# Mutating a nanobody against a phage tail assembly protein

The target was a phage tail assembly protein from an unclassified Bartonella.

Target sequence: MAEKLAPVTITLEDSVTYNNKNYDSITFSRKMIGEDMLASDAVQGKQRKEFATIASMASVPLPVITGLSIDDLTNVLEAAVPFMGKLAQQRVEKAQQAQEAKMAQIAENSLT

Starting nanobody binder, numbered sequentially along its chain: EVQLVESGGGLVQAGGSLRLSCVASGIISSSSILAWYRQPPGNERDWVATIFKKYADYADSVKGRFTVSRDNAKNTLYLQMNSLEPEDTATYYCWDFTRNIWGQGTLVTVSS

Co-folded model of the target and the binder:
């Protein structure tokens, strides 16, 4: 097999049950494709559309994503970003750099 | 910009152990997805292990023998390799999947 993408499995602190199936983890193992974006067409609301895309990428029903605890959801959303493509990765990286610069400025100001 | 430098490779007898290190020249976000890959002589680069926060994933061929870990204070990624086999002979690379940055690699040779 050629070079493999680095899969990420998030083991849930609080499992989710939907349609009599229990979900103990969420796995991302492939990059997002156009069909994942089409998953958002079946729902309304900006946030719900975003979650539908995440659910499609992870091959789980949307209620599994919306049923996650906030801590598990945070980890799942963060893990998904590198699989969404270069533009999304660049936006996150720029935001992290801005956050690091802001924290450094706050720390500098605290020394006075 | 972040640079990754692997170390800890060398010649080891089958059944032996090695610990690889990958040191980043800058801050690696706690949300970064970091991975180890290996390239056996004359072959393509294969995925070995991934770490995201506390979550780790392993290729089936190394499960139970290899352990990936990270030390965020030192900006360092580790790969503990136990029960080494000749088939583990390869150049090992660390990869920041989030930023798409590769190290230069460290050679591991496992002799019988």
């Amino acid at each position: 097999m050629a070079e493999k993408l680095a899969p990420v499995t998030i083991t849930l602190e609080d499992s989710v049950t939907y349609n009599n199936k229990n979900y103990d983890s969420i796995t991302f193992s492939r990059k997002m494709i156009g069909e994942d974006m089409l998953a958002s067409d079946a729902v309304q609301g900006k946030q719900r559309k975003e979650f539908a895309t995440i659910a499609s990428m992870a091959s789980v029903p949307l209620p599994v994503i919306t049923g996650l605890s906030i801590d598990d959801l945070t980890n799942v959303l963060e893990a998904a970003v590198p699989f969404m493509g270069k533009l999304a990765q660049q936006r996150v990286e720029k935001a992290q750099q801005a956050q690091e610069a802001k924290m450094a400025q706050i720390a500098e100001n605290s020394l006075t | 910009e972040v640079q990754l430098v692997e170390s800890g490779g060398g010649l080891v007898q089958a059944g032996g152990s090695l610990r690889l290190s990958c040191v980043a020249s800058g801050i690696i976000s706690s949300s970064s997805i970091l991975a180890w890959y290996r390239q056996p002589p004359g072959n393509e680069r294969d995925w070995v292990a991934t770490i995201f926060k506390k979550y780790a994933d392993y290729a089936d061929s190394v499960k139970g023998r290899f352990t990936v870990s990270r030390d965020n204070a030192k900006n360092t990624l580790y790969l503990q390799m136990n029960s080494l086999e000749p088939e583990d002979t390869a150049t090992y690379y660390c990869w920041d999947f989030t930023r798409n940055i590769w190290g230069q690699g460290t050679l591991v040779t496992v002799s019988s």

All structures and binding effects described here were computed, and none was measured.

Trial 1. S31G+R99G removed two binder side chains: Ser31 in CDR1, which hydrogen-bonded to target Glu78, and Arg99 in CDR3, which lay against target Glu93. Predicted binding went down relative to the starting design, which remained the parent. Neither glycine held a steady contact, and binder Asp57 lost part of its hold on target Val8 and Thr9. Lost contacts and looser loops may both have contributed.

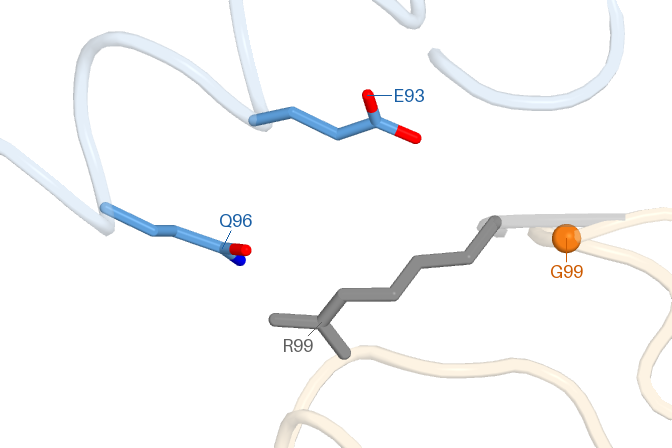
R99G near target Glu93 and Gln96, with the old side chain gray, the new residue orange and the target's residues blue. Dashes in these pictures mark polar contacts in a single prediction; the discussion ignores those that don't recur across predictions.

Trial 2. F52G+Y55F changed two rings in CDR2. Phe52 touched target Val8, Ile10, Glu78 and Ala79, while Tyr55 touched target Ile10 and Thr11 and hydrogen-bonded to Asn75. In the calculations, the pair appeared to compromise binding severely. No reliable bound arrangement emerged. Glycine probably emptied the space between the target's strand and helix, although the mutations were not tested separately.

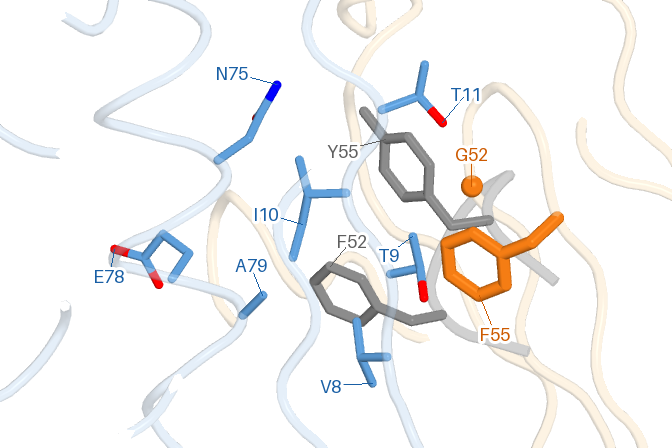
F52G+Y55F beside target Val8, Ile10, Asn75 and Ala79.

Trial 3. Y55I+F97L put aliphatic side chains in place of Tyr55, beside target Ile10, Thr11 and Asn75, and CDR3's Phe97, against target Leu5, Pro82 and Phe83. Modelled binding dropped sharply. The binder could not be placed with confidence, perhaps because two separate patches had lost packing surface at once.

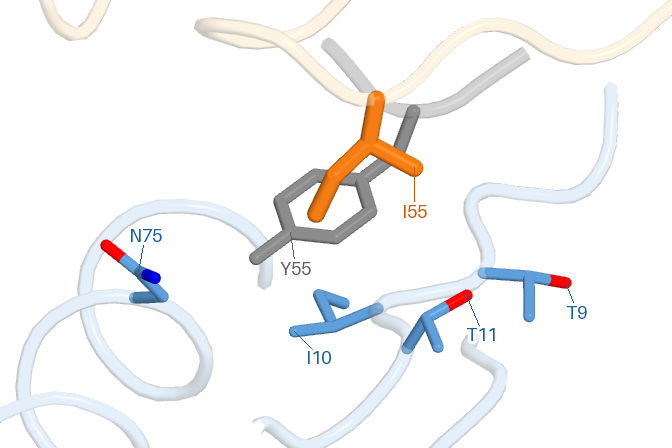
Y55I beside target Thr9, Ile10, Thr11 and Asn75.

Trial 4. I33Y+R99K enlarged CDR1's Ile33, which touched target Val8 and Pro82, and shortened Arg99, next to target Glu93. Affinity was expected to decrease. Tyr33 added contacts with target Ala79 and Phe83 and hydrogen bonds to the backbone of Glu78 and Ala79. However, Lys99 only grazed target Glu93, and binder Asp57 left target Val8. The bulky ring may have gained its contacts at a cost to the surrounding fit.

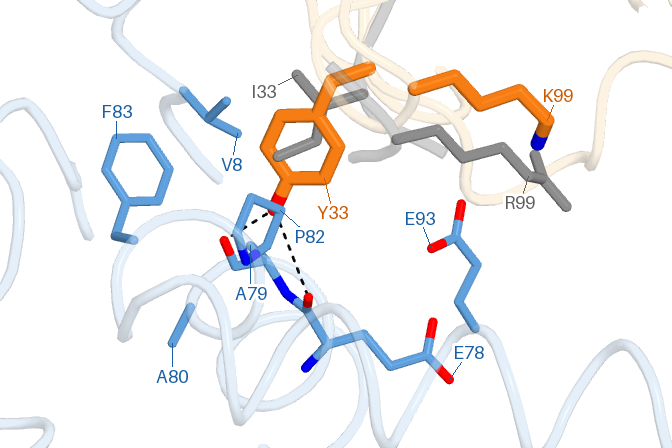
I33Y+R99K with target Val8, Glu78, Ala79, Pro82 and Glu93.

Trial 5. F97M+T98N altered neighbors in CDR3. Phe97 rested on target Leu5, Pro82 and Phe83, whereas Thr98 only brushed target Pro82 and Gln89. Placed in the parent, the pair shifted predicted binding favorably and was carried forward. Met97 kept the ring's partners and added target Ala6, and Asn98 settled against target Pro82. Binder Ile33, Trp95 and Trp102 gained contacts, though Asp57 lost some. A flexible methionine may have suited this nonpolar patch, but either mutation could have been responsible.

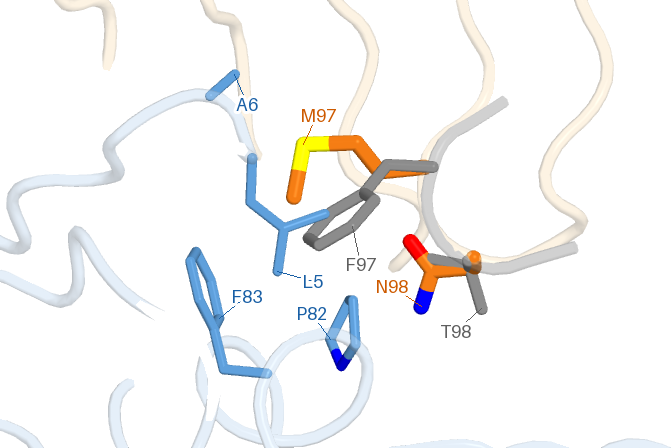
F97M+T98N against target Leu5, Ala6, Pro82 and Phe83.

Trial 6. S31D+I33W replaced Ser31, the hydrogen-bond partner of target Glu78, and Ile33, now against target Val8, Ala79 and Pro82. Predicted binding fell far below that of the new parent. There was no dependable complex to inspect. Aspartate plausibly repelled Glu78, and tryptophan may have been too large for its site.

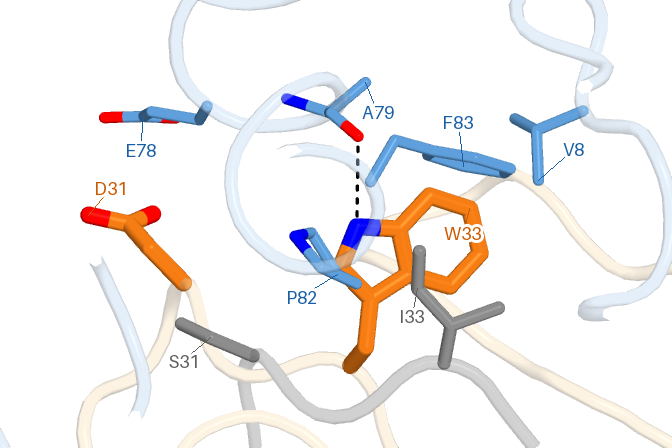
S31D+I33W near target Val8, Glu78, Ala79 and Pro82.

Trial 7. T50L+K54I made two CDR2 positions nonpolar. Thr50 touched target Ala6 and hydrogen-bonded to the backbone of Pro7, and Lys54 formed a salt bridge with target Glu13. By computation, the change appeared to impair binding greatly. The binder's position became uncertain. Neither new side chain could supply the old polar interaction, which may explain the loss.

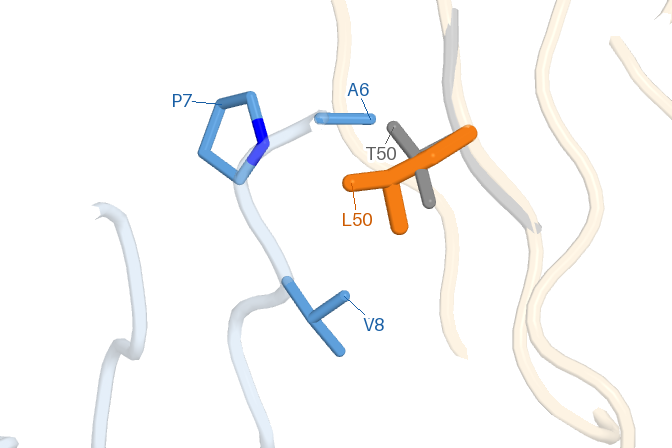
T50L laid onto the parent's pose, near target Ala6, Pro7 and Val8.

Trial 8. F52K+K53Y exchanged the order of a ring and a charge in CDR2. Phe52 reached from target Val8 and Ile10 to Asn75, Glu78 and Ala79, while Lys53 hydrogen-bonded to target Asn75 and paired with Glu78. Binding dropped steeply in the model. No convincing complex was found. The likely costs were a charge in a largely nonpolar site and a missing salt bridge.

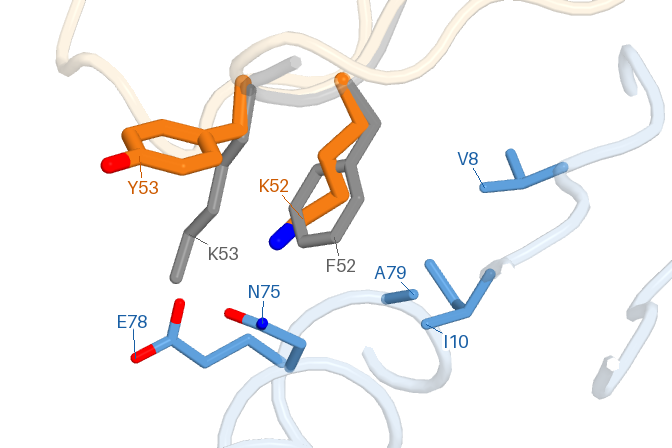
F52K+K53Y laid onto the parent's pose, near target Val8, Ile10, Asn75 and Glu78.

Trial 9. I33P+Y55L replaced Ile33, against target Val8, Ala79 and Pro82, and Tyr55, against target Ile10, Thr11 and Asn75. A large decrease in affinity was predicted. Of those target partners, Pro33 retained Val8 and Pro82, and Leu55 only Ile10. Binder Thr50 also left target Ala6. Leucine apparently could not cover the ring's footprint, and proline may have strained the backbone.

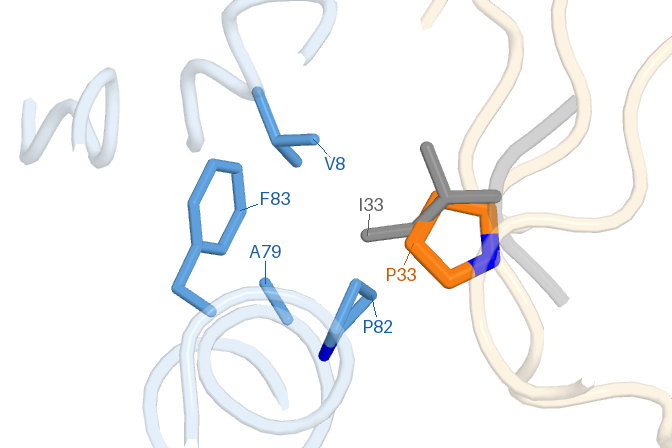
I33P beside target Val8, Ala79, Pro82 and Phe83.

Trial 10. S31K+F52R put positive charges in place of Ser31 and Phe52, both of which contacted target Glu78. In the parent, they shifted computed binding very unfavorably. Both formed salt bridges with Glu78, but Arg52 no longer reached target Val8 or Ile10, and binder Tyr55 lost packing against target Ile10 and Asn75. The new ion pairs seemingly could not repay the lost nonpolar contact.

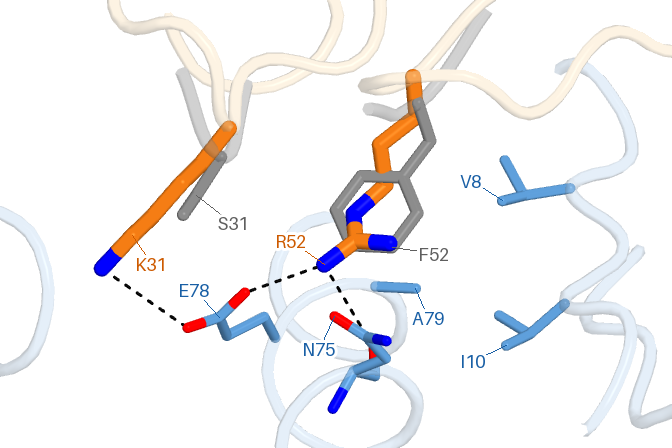
S31K+F52R with target Val8, Ile10, Asn75 and Glu78.

Trial 11. S31Y+K54Y substituted rings for Ser31, bonded to target Glu78, and Lys54, paired with target Glu13. Predicted binding went down against the parent. Tyr31 leaned on target Glu78, Tyr54 scarcely reached target Glu13 and Asn75, and binder Trp102 left target Met1. Losing the salt bridge was a plausible cause.

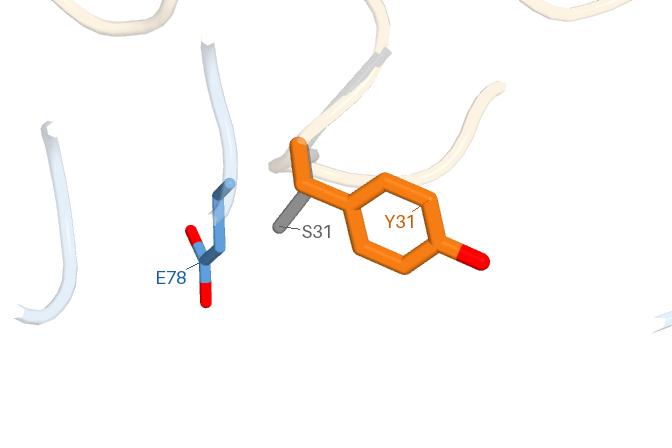
S31Y beside target Glu78.

Trial 12. F52G+Y55S stripped the rings from Phe52 and Tyr55, which shared target Ile10 and Asn75 as partners. The calculations suggested badly compromised binding. They gave no trustworthy placement, presumably because glycine and serine were too small to span the target's strand and helix.

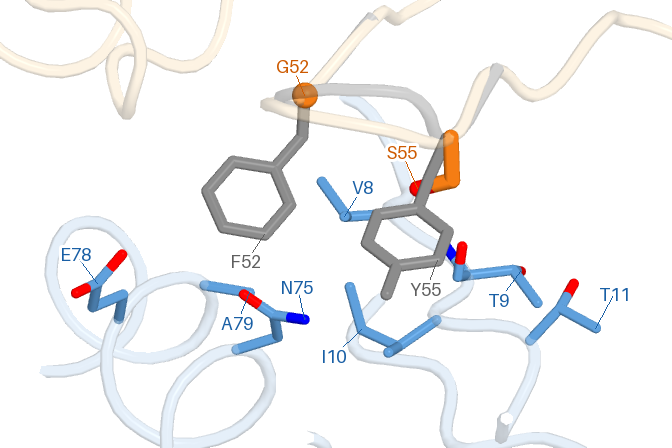
F52G+Y55S laid onto the parent's pose, near target Val8, Ile10, Thr11 and Asn75.

Trial 13. A35T+F52L enlarged CDR1's Ala35, which just reached target Ala6, and shrank Phe52, between the target's strand and helix. Modelled binding dropped a long way. Thr35 packed against target Ala6 as binder Thr50 lost that contact, and binder Arg45 met target Met1. Leu52 touched only target Ala79, suggesting that hydrophobicity without the ring's size and shape was insufficient.

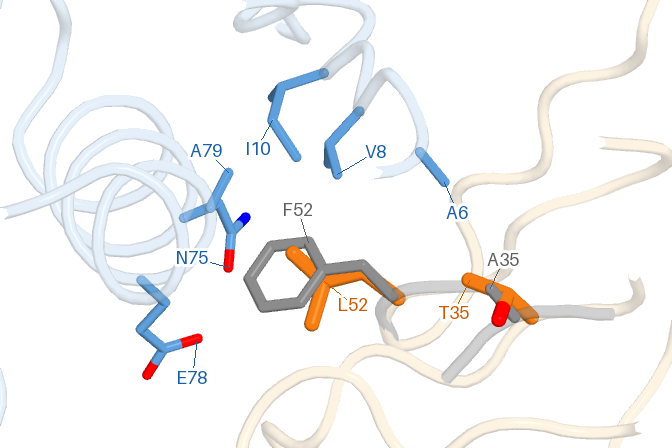
A35T+F52L with target Ala6, Val8, Ile10 and Ala79.

Trial 14. S31A+Y55F removed the hydroxyls of Ser31 and Tyr55, residues that hydrogen-bonded to target Glu78 and Asn75, respectively. Affinity was expected to increase, and this design became the parent. Ala31 rested on target Glu78, Phe55 kept target Ile10, Thr11 and Asn75, and binder Asp57 regained packing against target Val8 and Thr9. The two hydrogen bonds may have offered little over bonds to water. The result also pointed to F52G as the likelier problem in trial 2.

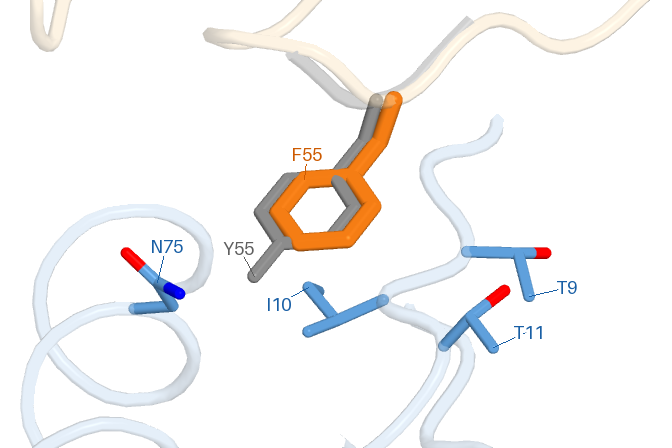
Y55F against target Thr9, Ile10, Thr11 and Asn75.

Trial 15. T50L+M97V replaced Thr50, at target Ala6 and Pro7, and Met97, at target Leu5, Ala6, Pro82 and Phe83. Introduced into the parent, the pair shifted predicted binding unfavorably. Leu50 touched target Val8 instead, and Val97 kept only target Leu5 and Pro82. Binder Tyr37 lost its packing and hydrogen bond with target Ala6. Valine's shorter reach and leucine's lack of a hydroxyl probably loosened this region.

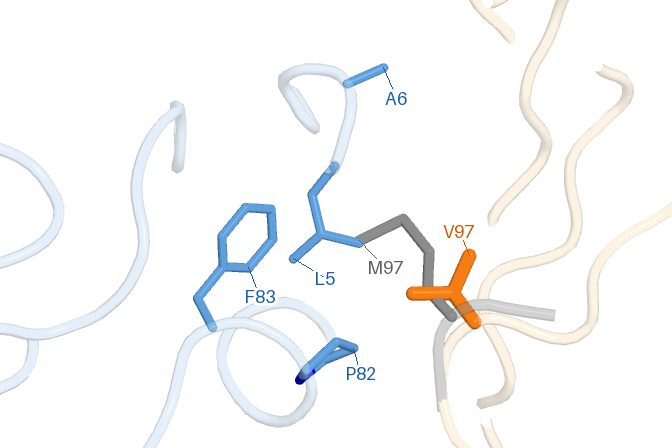
M97V near target Leu5, Ala6, Pro82 and Phe83.

Trial 16. S32A+I33V trimmed two CDR1 residues: Ser32, which had no lasting target contact, and Ile33, which touched target Val8, Ala79 and Pro82. Predicted binding went up, and both mutations joined the parent. Ala32 made no steady contact either, and Val33 kept only target Val8 and Pro82. The contacts did not explain the gain.

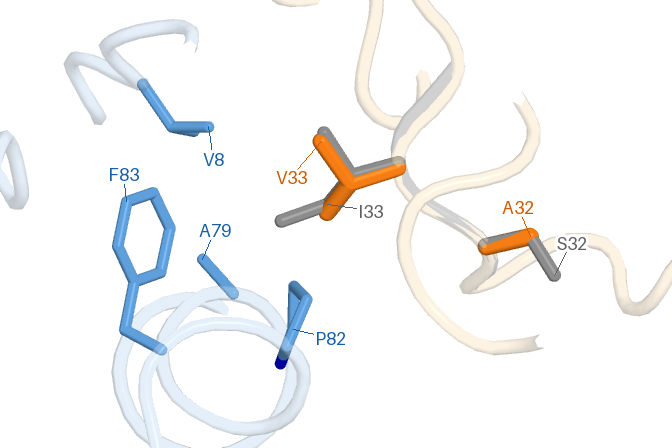
S32A+I33V near target Val8, Ala79, Pro82 and Phe83.

Trial 17. F52L+F55G reduced Phe52, against target Val8, Ile10 and the helix, and Phe55, against target Ile10, Thr11 and Asn75. In the predictions, this appeared to weaken binding drastically. No well-defined complex resulted, consistent with a need for rings at these positions.

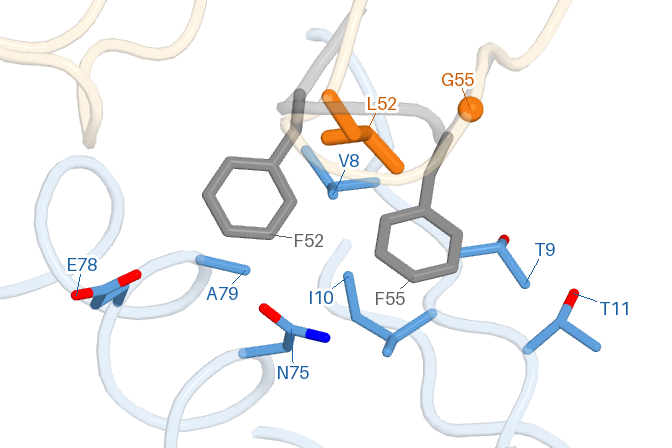
F52L+F55G laid onto the parent's pose, near target Val8, Ile10, Asn75 and Ala79.

Trial 18. F52K+F55S put polar side chains in place of the same two rings around target Ile10. Modelled binding plunged, and the parent was retained. The binding geometry was left unresolved, probably because lysine and serine were poor partners for this largely nonpolar surface.

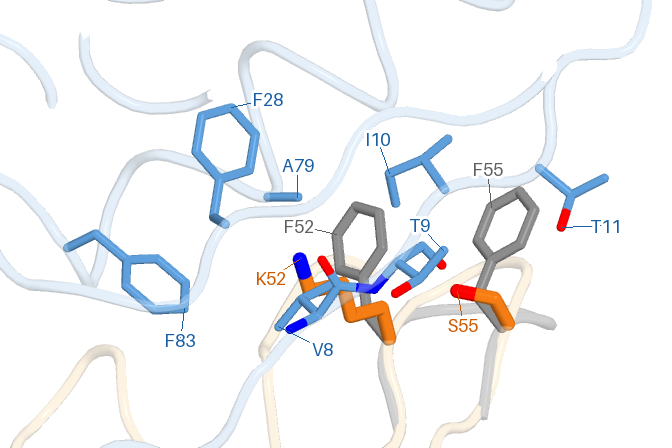
F52K+F55S laid onto the parent's pose, near target Val8, Ile10, Phe28 and Ala79.

The best design came from trial 16. It carried S31A+S32A+I33V+Y55F+F97M+T98N, had a confidently modelled interface, and was predicted to bind far better than the starting nanobody.

Final sequence: EVQLVESGGGLVQAGGSLRLSCVASGIISSAAVLAWYRQPPGNERDWVATIFKKFADYADSVKGRFTVSRDNAKNTLYLQMNSLEPEDTATYYCWDMNRNIWGQGTLVTVSS

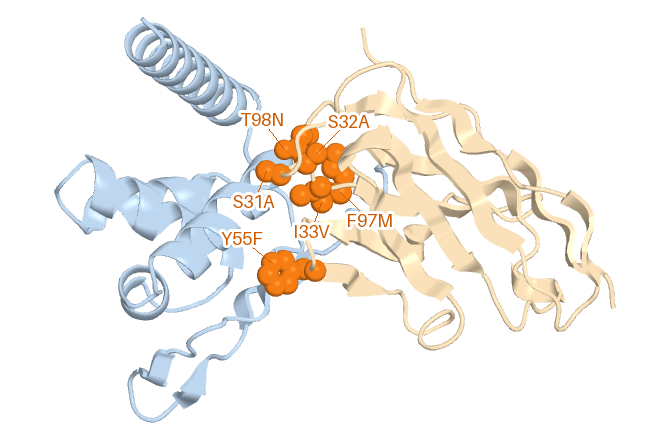
The final complex, with the target pale blue, the binder pale orange and side chains that differ from the start as orange spheres.

The predictions favored a binder that covered the target's strand at Val8 to Thr11 and its helical surface from Asn75 to Phe83 with well-fitted nonpolar side chains. Binder Phe52 and Phe55 appeared central, since every variant lacking a ring at either position fared far worse, although each carried two mutations. Also favored were small residues at binder positions 31 and 32, a modest branched one at 33, and Met97 with Asn98 around target Leu5 and Pro82.

Around this core, the favored design kept its polar links: binder Tyr37 and Thr50 to the target backbone, Lys53 to target Asn75 and Glu78, Lys54 to target Glu13, and Asp57 to target Thr9. Binder Trp47 covered target Ala6 and Pro7, though it, Tyr37 and Asp57 were never varied. The predictions disfavored designs with charged or smaller residues at binder position 52, bulk or charge at 31, aromatics or proline at 33, leucine or valine at 97, or the loss of Thr50 or Lys54. Added hydrogen bonds and salt bridges did not improve predicted binding in designs that gave up the rings' packing against the strand.